The binder covered a surface of a C40 family peptidase from Paenibacillus larvae made up of loops bearing tryptophan and tyrosine, strands carrying phenylalanine and charged side chains, and helical stretches with serines and further aromatics. All structures and outcomes here came from computation, and none was measured in an experiment.

Target sequence: TSKDVTLSAKKSNKSAGKQHTEKPADKQVKPATSKDVTSTDKKSIVSKATRQIGVPYLWGGTSPNGFDCSGLVTYIFKQQGINLPRTSSGMYGVGTSVSNPEQGDLVFFADGGKVFHVGIYVGGNQFISATDDGVKIDSLGNRYWNKFYIGAKKVI

Starting minibinder, 93 residues: MSEAEKLAKKAKKTAKKMIKGKDEKEKYEYRMSKIKKLLRQFAIYSSMEEIQKLAQELDKIVRKDKDMSPKIKEAFQEDLRELVEELKEEFSQ

In silico complex, binder last:
């Protein structure tokens, strides 16, 4: 078993801890180790988004007192230590494009080149987003959403 | 009535006319341009909190319109969001 983590590596700009994550030590709550881009993080994002179902729409809202579409996304992802742009258009400019979204990926909708809505993919061709009817689940197969769907981005 | 209140009243009146009739896109662009100008003028006399509150009131007016398509309501919400983010940046200078 190679413990060859050369501590003084200049790979500060790399995920050098990728192959070494099992030190159980006593870190019940170790802040700020970005080692967890795992299925646990994706499930946590989906669970956190699901808990917001029913919260009313509020333009400019970024809290459970009311959300707009990108406000919900920023709220959920900030809890995972990920800061995203405030607007759905800005969010579309970050992350990696994916053709088959997975849980936790962002899904985007546009008309005439103008992004107007963003949601969080939760599997089963479904996503959670804040709409006029509040935070709810919708389907990418729904005629309206499918018409405007332009793609998904992996940001975690 | 203060200048800010007059501008807010004009913006609300414009939002009530946002989409009427068949030429949805052309009327949207004209009315949105007018709202952007009014909000920029309003910002001269107002705090960021007051600007955000007015934007929320404009959103409520537009969302109540039963004839406006959902995508146009969402475009309005996004355009307002982009404008307010621009104003935030200007306030921080």
């Amino acid at each position: 078993t190679s413990k060859d983590v050369t501590l003084s590596a200049k790979k500060s700009n790399k995920s050098a801890g990728k192959q070494h994550t099992e030190k159980p030590a006593d870190k019940q709550v170790k802040p700020a180790t970005s080692k967890d881009v795992t299925s646990t993080d994706k499930k946590s994002i989906v669970s956190k988004a699901t808990r917001q179902i029913g919260v009313p729409y509020l333009w400019g809202g970024t809290s459970p007192n009311g959300f707009d579409c990108s406000g919900l996304v920023t709220y959920i992802f900030k809890q995972q230590g990920i800061n995203l742009p405030r607007t759905s258009s800005g969010m579309y400019g970050v992350g990696t494009s994916v053709s088959n979204p997975e849980q936790g990926d962002l899904v985007f909708f546009a008309d005439g080149g103008k992004v107007f809505h963003v949601g969080i993919y939760v599997g089963g061709n479904q996503f959670i987003s804040a709409t006029d009817d509040g935070v709810k689940i919708d389907s990418l197969g729904n005629r309206y959403w499918n018409k405007f769907y332009i793609g998904a981005k992996k940001v975690i | 009535m203060s200048e800010a209140e007059k501008l807010a009243k004009k913006a609300k009146k414009t939002a009530k006319k946002m989409i009427k009739g068949k030429d949805e896109k052309e009327k949207y662009e004209y009315r949105m341009s007018k709202i952007k100008k009014l909000l920029r003028q309003f910002a001269i006399y107002s705090s960021m909190e007051e600007i955000q509150k007015l934007a929320q009131e404009l959103d409520k007016i537009v969302r109540k319109d039963k004839d406006m398509s959902p995508k146009i309501k969402e475009a309005f919400q996004e355009d307002l969001r982009e404008l307010v983010e621009e104003l935030k940046e200007e306030f921080s200078q």

The binder met this surface with its third and fourth helices. Each design was compared with the parent sequence, the best one up to that point, and substitutions were carried forward only where stated.

Glutamate in place of the binder's Asp59, with aspartate in place of Glu78, was predicted to be severely damaging. Asp59 had rested on the target's Trp59, while Glu78 had lain against target Phe116 and hydrogen-bonded to the backbone and side chains of Ser88 and Ser89. Aspartate may have been too short to reach those serines, but no reliable complex emerged and neither substitution was tested alone.

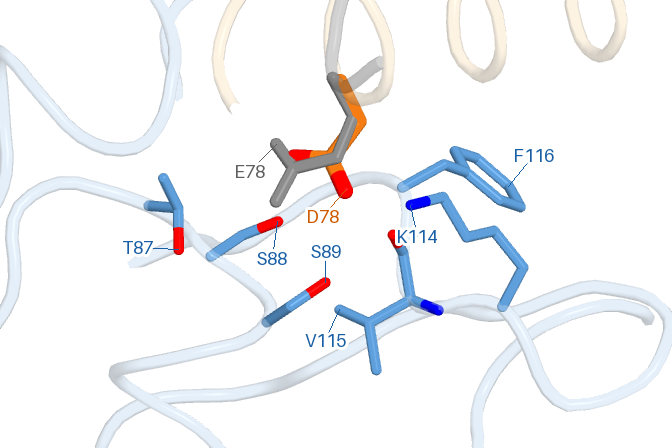
Aspartate in place of Glu78, overlaid on the earlier pose near target Ser88 and Ser89, with the old side chain gray, the new one orange and target residues blue. Throughout, dashed lines are the polar contacts of just the one model drawn; the text follows the consensus of the predictions, so the two can differ.

Arginine in place of Gln52 and histidine in place of Glu78 also made a design predicted to be highly damaging. Gln52, in the third helix, had only grazed the target's Trp59. The binder could not be placed with confidence, perhaps because histidine could not mimic a carboxylate at the serines.

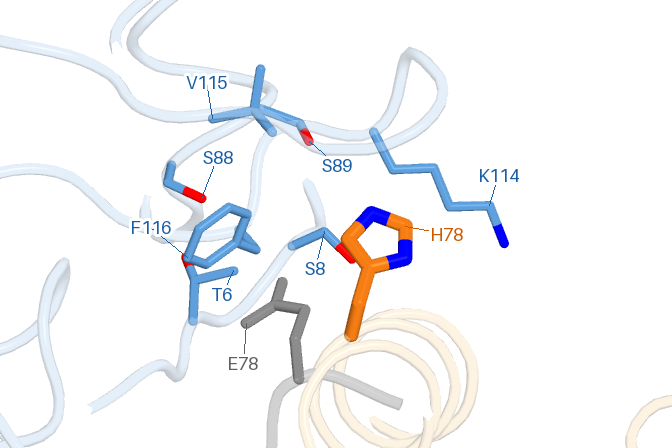
Histidine in place of Glu78, with target Ser88, Ser89 and Phe116.

With arginine in place of Lys71 and lysine in place of Glu78, the prediction was again of severe damage. Lys71, in the fourth helix, had formed a salt bridge with target Asp111 and leaned on Phe116 and Phe148. Arginine preserved that charge whereas lysine reversed the one at 78, making the latter the likelier cause, though the pose was too uncertain to tell.

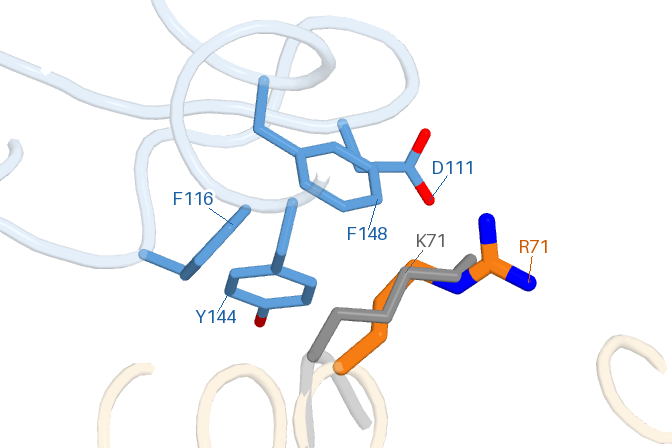
Arginine in place of Lys71, overlaid on the earlier pose beside target Asp111, Phe116 and Phe148.

Glutamine in place of Glu74 was predicted to be advantageous. The glutamate had touched target Phe116 and hydrogen-bonded to His117; the glutamine stayed on Phe116 and now packed against and hydrogen-bonded to Tyr144. A neutral amide probably suited these aromatic surroundings better than a charge. This design became the parent sequence.

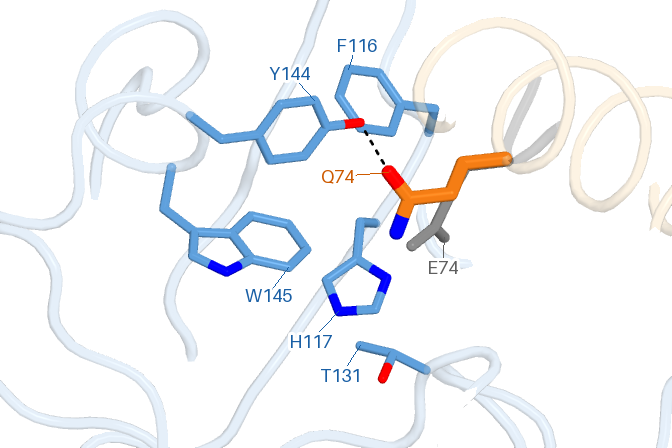
Glutamine in place of Glu74, among target Phe116, His117 and Tyr144.

Valine in place of Lys71, together with alanine in place of Val84, was predicted to be tolerated. Val71 gave up the salt bridge but still touched the target's Asp111, Phe116, Tyr144 and Phe148, and Ala84 still reached its Trp59. The preserved packing may explain why little changed.

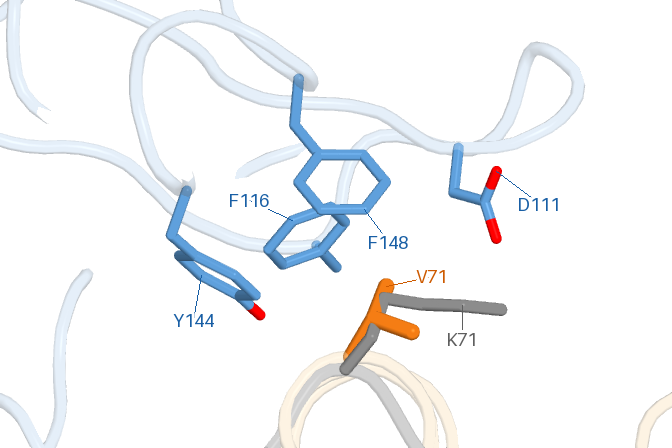
Valine in place of Lys71, with target Asp111, Phe116, Tyr144 and Phe148.

Tyrosine in place of Gln52 and methionine in place of Arg81 came out as advantageous in the prediction. Tyr52 packed against target Trp59, which the glutamine had hardly reached. Arg81 had bonded to the target's Tyr57 and Asp68 but sat near its positively charged Arg86; Met81 traded those bonds for packing on Arg86 while staying on Trp59 and Thr87. Better cover of the tryptophan, relief of repulsion, or both could have helped. Both substitutions entered the parent sequence.

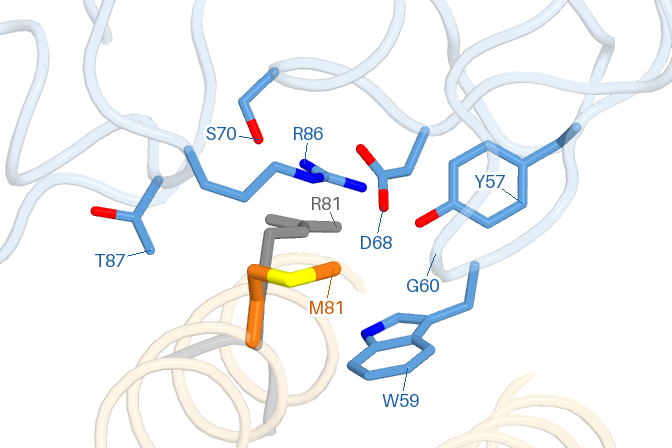
Methionine in place of Arg81, near target Trp59, Asp68, Arg86 and Thr87.

Leucine in place of Ala75 and alanine in place of Ser92 were predicted to be tolerated. Leu75 reached target Lys114 and Phe116, where alanine had just brushed Phe116, and position 92 made no lasting contact either way. The extra packing brought no evident gain.

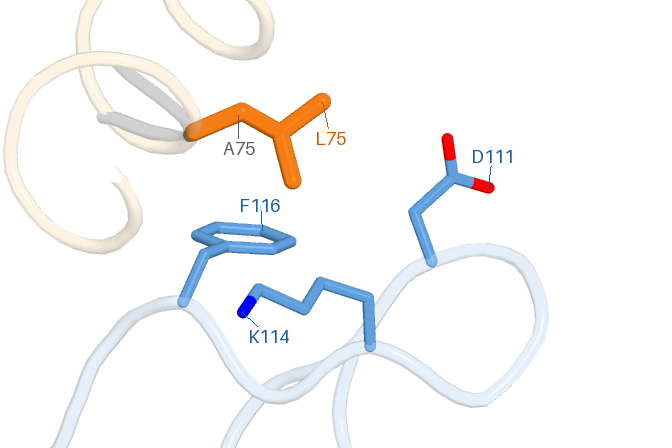
Leucine in place of Ala75, beside target Lys114 and Phe116.

Heavy damage was predicted for glutamine in place of both Lys71 and Glu78. Gln71 retained only its contact with target Phe148. Gln78 still hydrogen-bonded to target Ser88 but lost Ser89 and the backbone bonds, suggesting that an amide could not replace the carboxylate, although either substitution could have caused the decline.

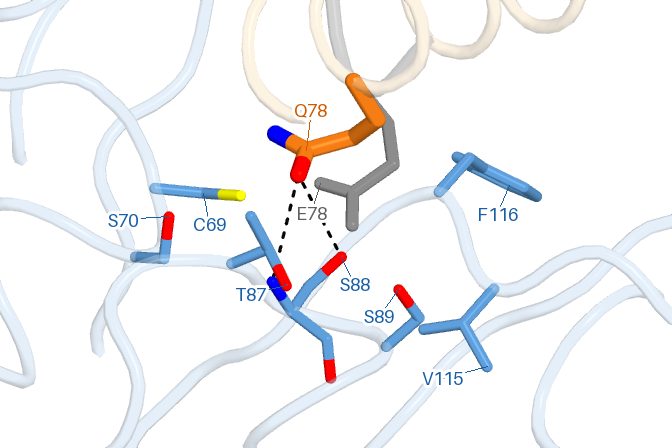
Glutamine in place of Glu78, with target Ser88, Ser89 and Phe116.

On its own, valine in place of Lys71 was predicted to be strongly damaging. Besides the salt bridge to target Asp111, it lost Phe116 and the backbone hydrogen bond to Tyr144, and the binder's Gln74 and Gln77 lost contacts too. The same valine had been tolerated alongside Ala84 in an earlier parent sequence, so its effect apparently depended on the rest of the binder and not just on the salt bridge.

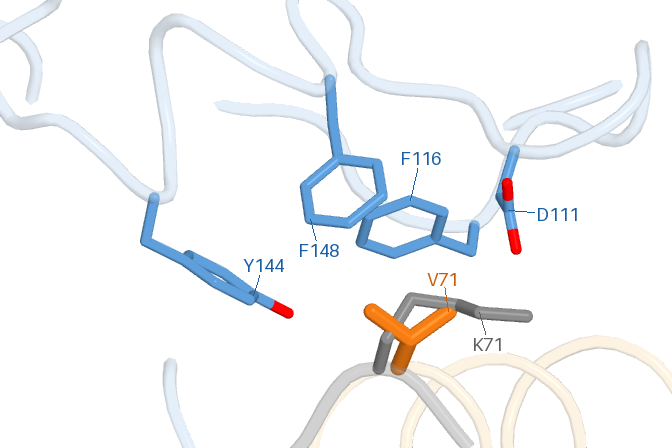
Valine in place of Lys71, near target Asp111, Phe116, Tyr144 and Phe148.

A design with lysine in place of Glu78 and glutamine in place of Glu82 was predicted to be very damaging. Glu82 had hydrogen-bonded to target Ser89 and paired with Lys114. No trustworthy pose remained, plausibly because both acids serving this patch were gone.

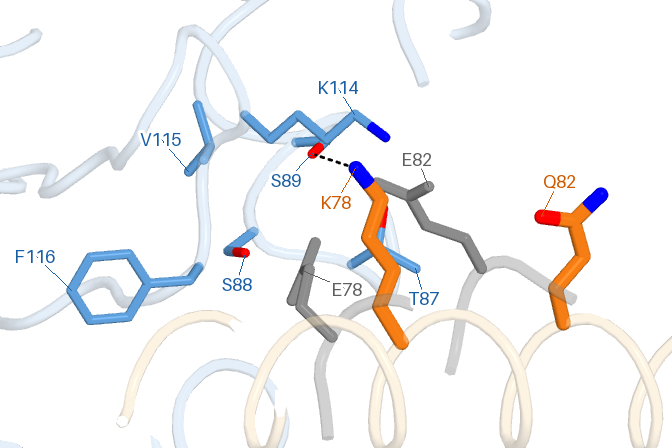
Lysine in place of Glu78 and glutamine in place of Glu82, with target Ser88, Ser89 and Lys114.

Aspartate in place of Gln74 and arginine in place of Glu78 were predicted to be damaging, though less so than the other changes at 78. Gln74 had hydrogen-bonded to both target His117 and Tyr144 in this parent sequence, and Asp74 lost the tyrosine. Arg78 left the serines, bonding to the target's Val115 backbone beside the like charge of Lys114. A new salt bridge from binder Lys73 to target Asp132 may have softened the loss.

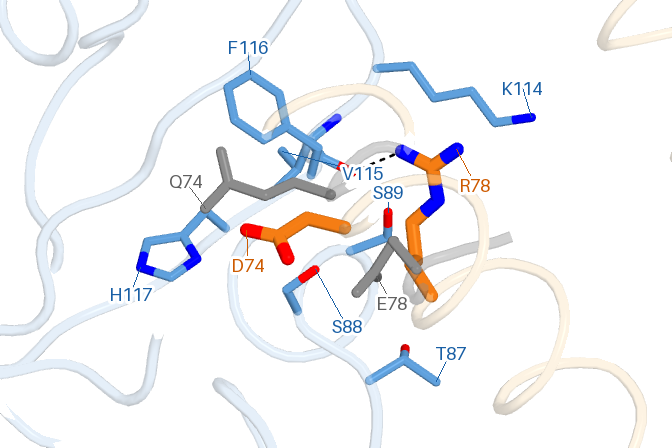
Aspartate in place of Gln74 and arginine in place of Glu78, near target Lys114, Val115 and His117.

Valine in place of the binder's Asp59, combined with lysine in place of Met81, was predicted to do severe damage. Val59 stayed on target Trp59, but binder Tyr52 came away from it. Lys81 paired with target Asp68 and hydrogen-bonded to Ser70, yet put a positive charge back near Arg86, which may have contributed.

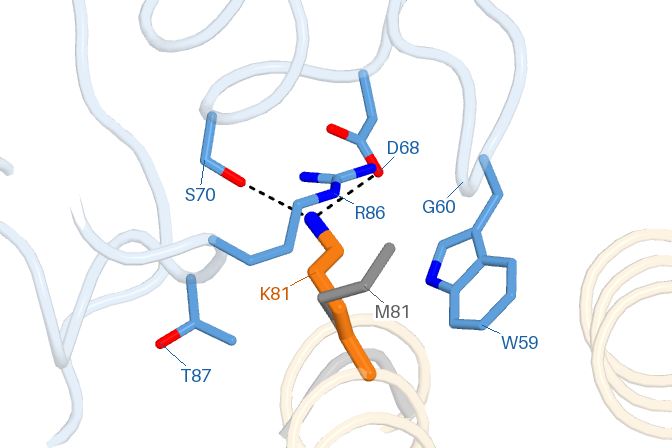
Lysine in place of Met81, among target Asp68, Ser70 and Arg86.

Phenylalanine in place of Glu78 was, by itself, predicted to be deeply damaging. The ring lay on target Lys114 and Val115, the serine bonds vanished, and binder Lys71 slipped off target Asp111 and Phe116. Hydrophobic packing was evidently no substitute for the glutamate's hydrogen bonds.

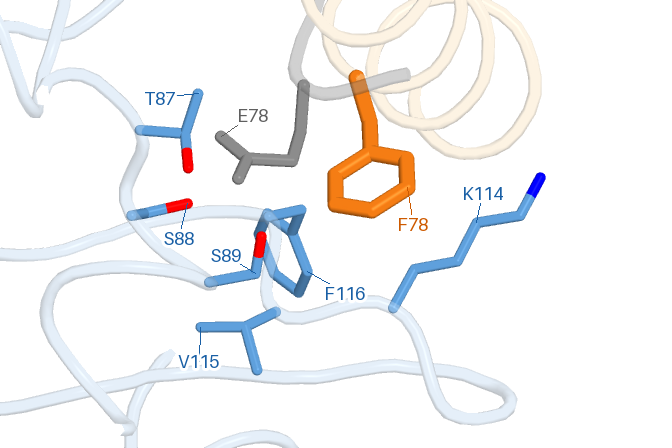
Phenylalanine in place of Glu78, with target Ser88, Ser89, Lys114 and Val115.

For tryptophan in place of the binder's Asp59 and valine in place of Gln77, the predicted result was highly damaging. Gln77 had hydrogen-bonded to target Tyr57 and Asp132, which a valine side chain cannot do, and the added tryptophan may have crowded the target's own Trp59. Without a credible pose, these explanations stayed tentative.

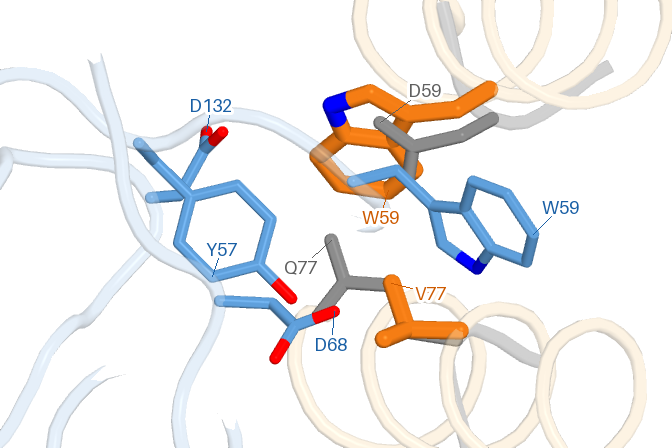
Tryptophan in place of Asp59 and valine in place of Gln77, near target Tyr57, Trp59 and Asp132.

Aspartate in place of Gln77 was predicted to be severely damaging. It kept the contacts with target Tyr57 and Trp59 but lost the hydrogen bond to Asp132, and binder Pro70 left target Tyr144. The shorter side chain had no donor for Asp132 and probably repelled it.

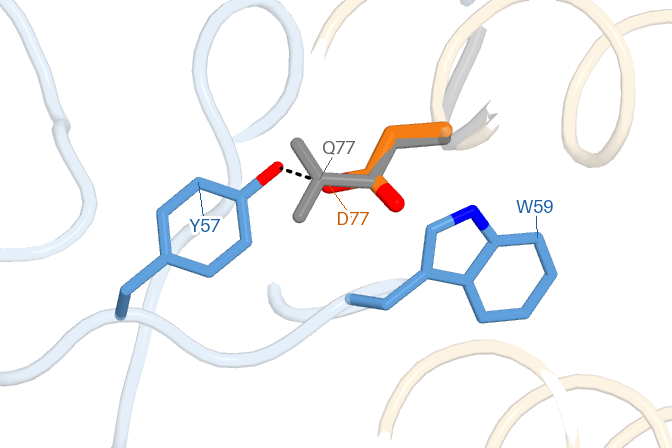
Aspartate in place of Gln77, with the old binder overlaid on the new pose beside target Tyr57 and Trp59.

Tyrosine in place of Arg63 was predicted to be greatly damaging. The arginine, in the third helix, had packed on target Tyr57 and Asp132. Tyrosine hydrogen-bonded to the Asp132 backbone but left Tyr57, and binder Gln74 stopped packing on target Tyr144. A flexible, positive side chain may have fitted better beside the acid.

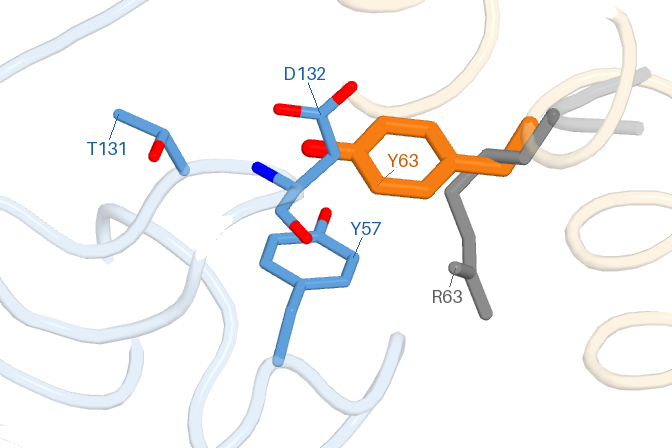
Tyrosine in place of Arg63, with target Tyr57 and Asp132.

Leucine in place of Ala55 and glutamine in place of Pro70 were predicted to be advantageous, and both were kept. The partners were unchanged, target Trp59 for position 55 and Tyr144 for position 70, so the contacts did not explain the gain. The larger side chains might have covered those rings more fully.

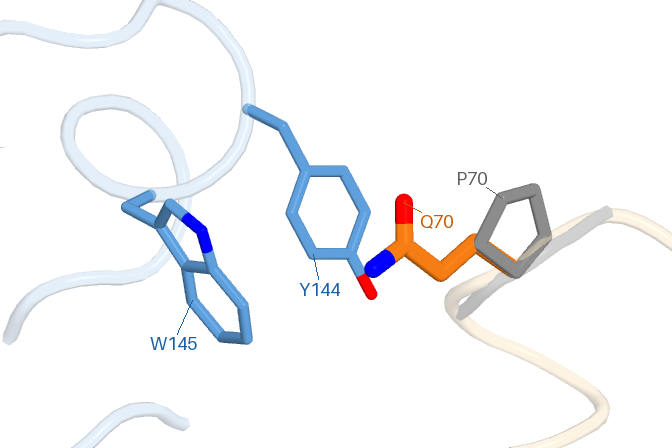
Glutamine in place of Pro70, beside target Tyr144 and Trp145.

That design was the best overall, carrying Tyr52, Leu55, Gln70, Gln74 and Met81. Its modelled interface was confident, and it was predicted to be far better than the start.

Final sequence: MSEAEKLAKKAKKTAKKMIKGKDEKEKYEYRMSKIKKLLRQFAIYSSMEEIYKLLQELDKIVRKDKDMSQKIKQAFQEDLMELVEELKEEFSQ

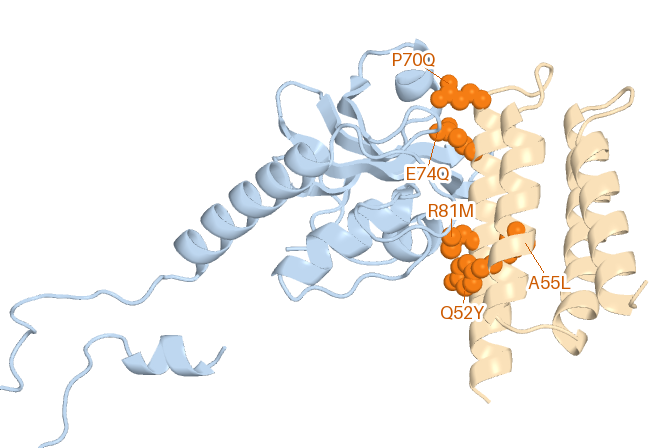
The final complex, with the target pale blue, the binder pale orange and side chains differing from the start as orange spheres.

The predictions favored a binder that surrounded the target's Trp59 with largely nonpolar side chains, including Tyr52, Leu55 and Met81, although those three were introduced only in paired substitutions. They favored glutamate at binder position 78 for the target's Ser88 and Ser89, since every design that replaced it fared worse. Neutral glutamines suited position 74, by target Phe116 and Tyr144, and position 77, between target Tyr57 and Asp132. Long, positive side chains were the safer choice at 63, by target Asp132, and at 71, by target Asp111 and its aromatic neighbors. The things to avoid were acids at 74 or 77, tyrosine at 63, any loss of Glu78, and probably a positive charge at 81 next to the target's Arg86.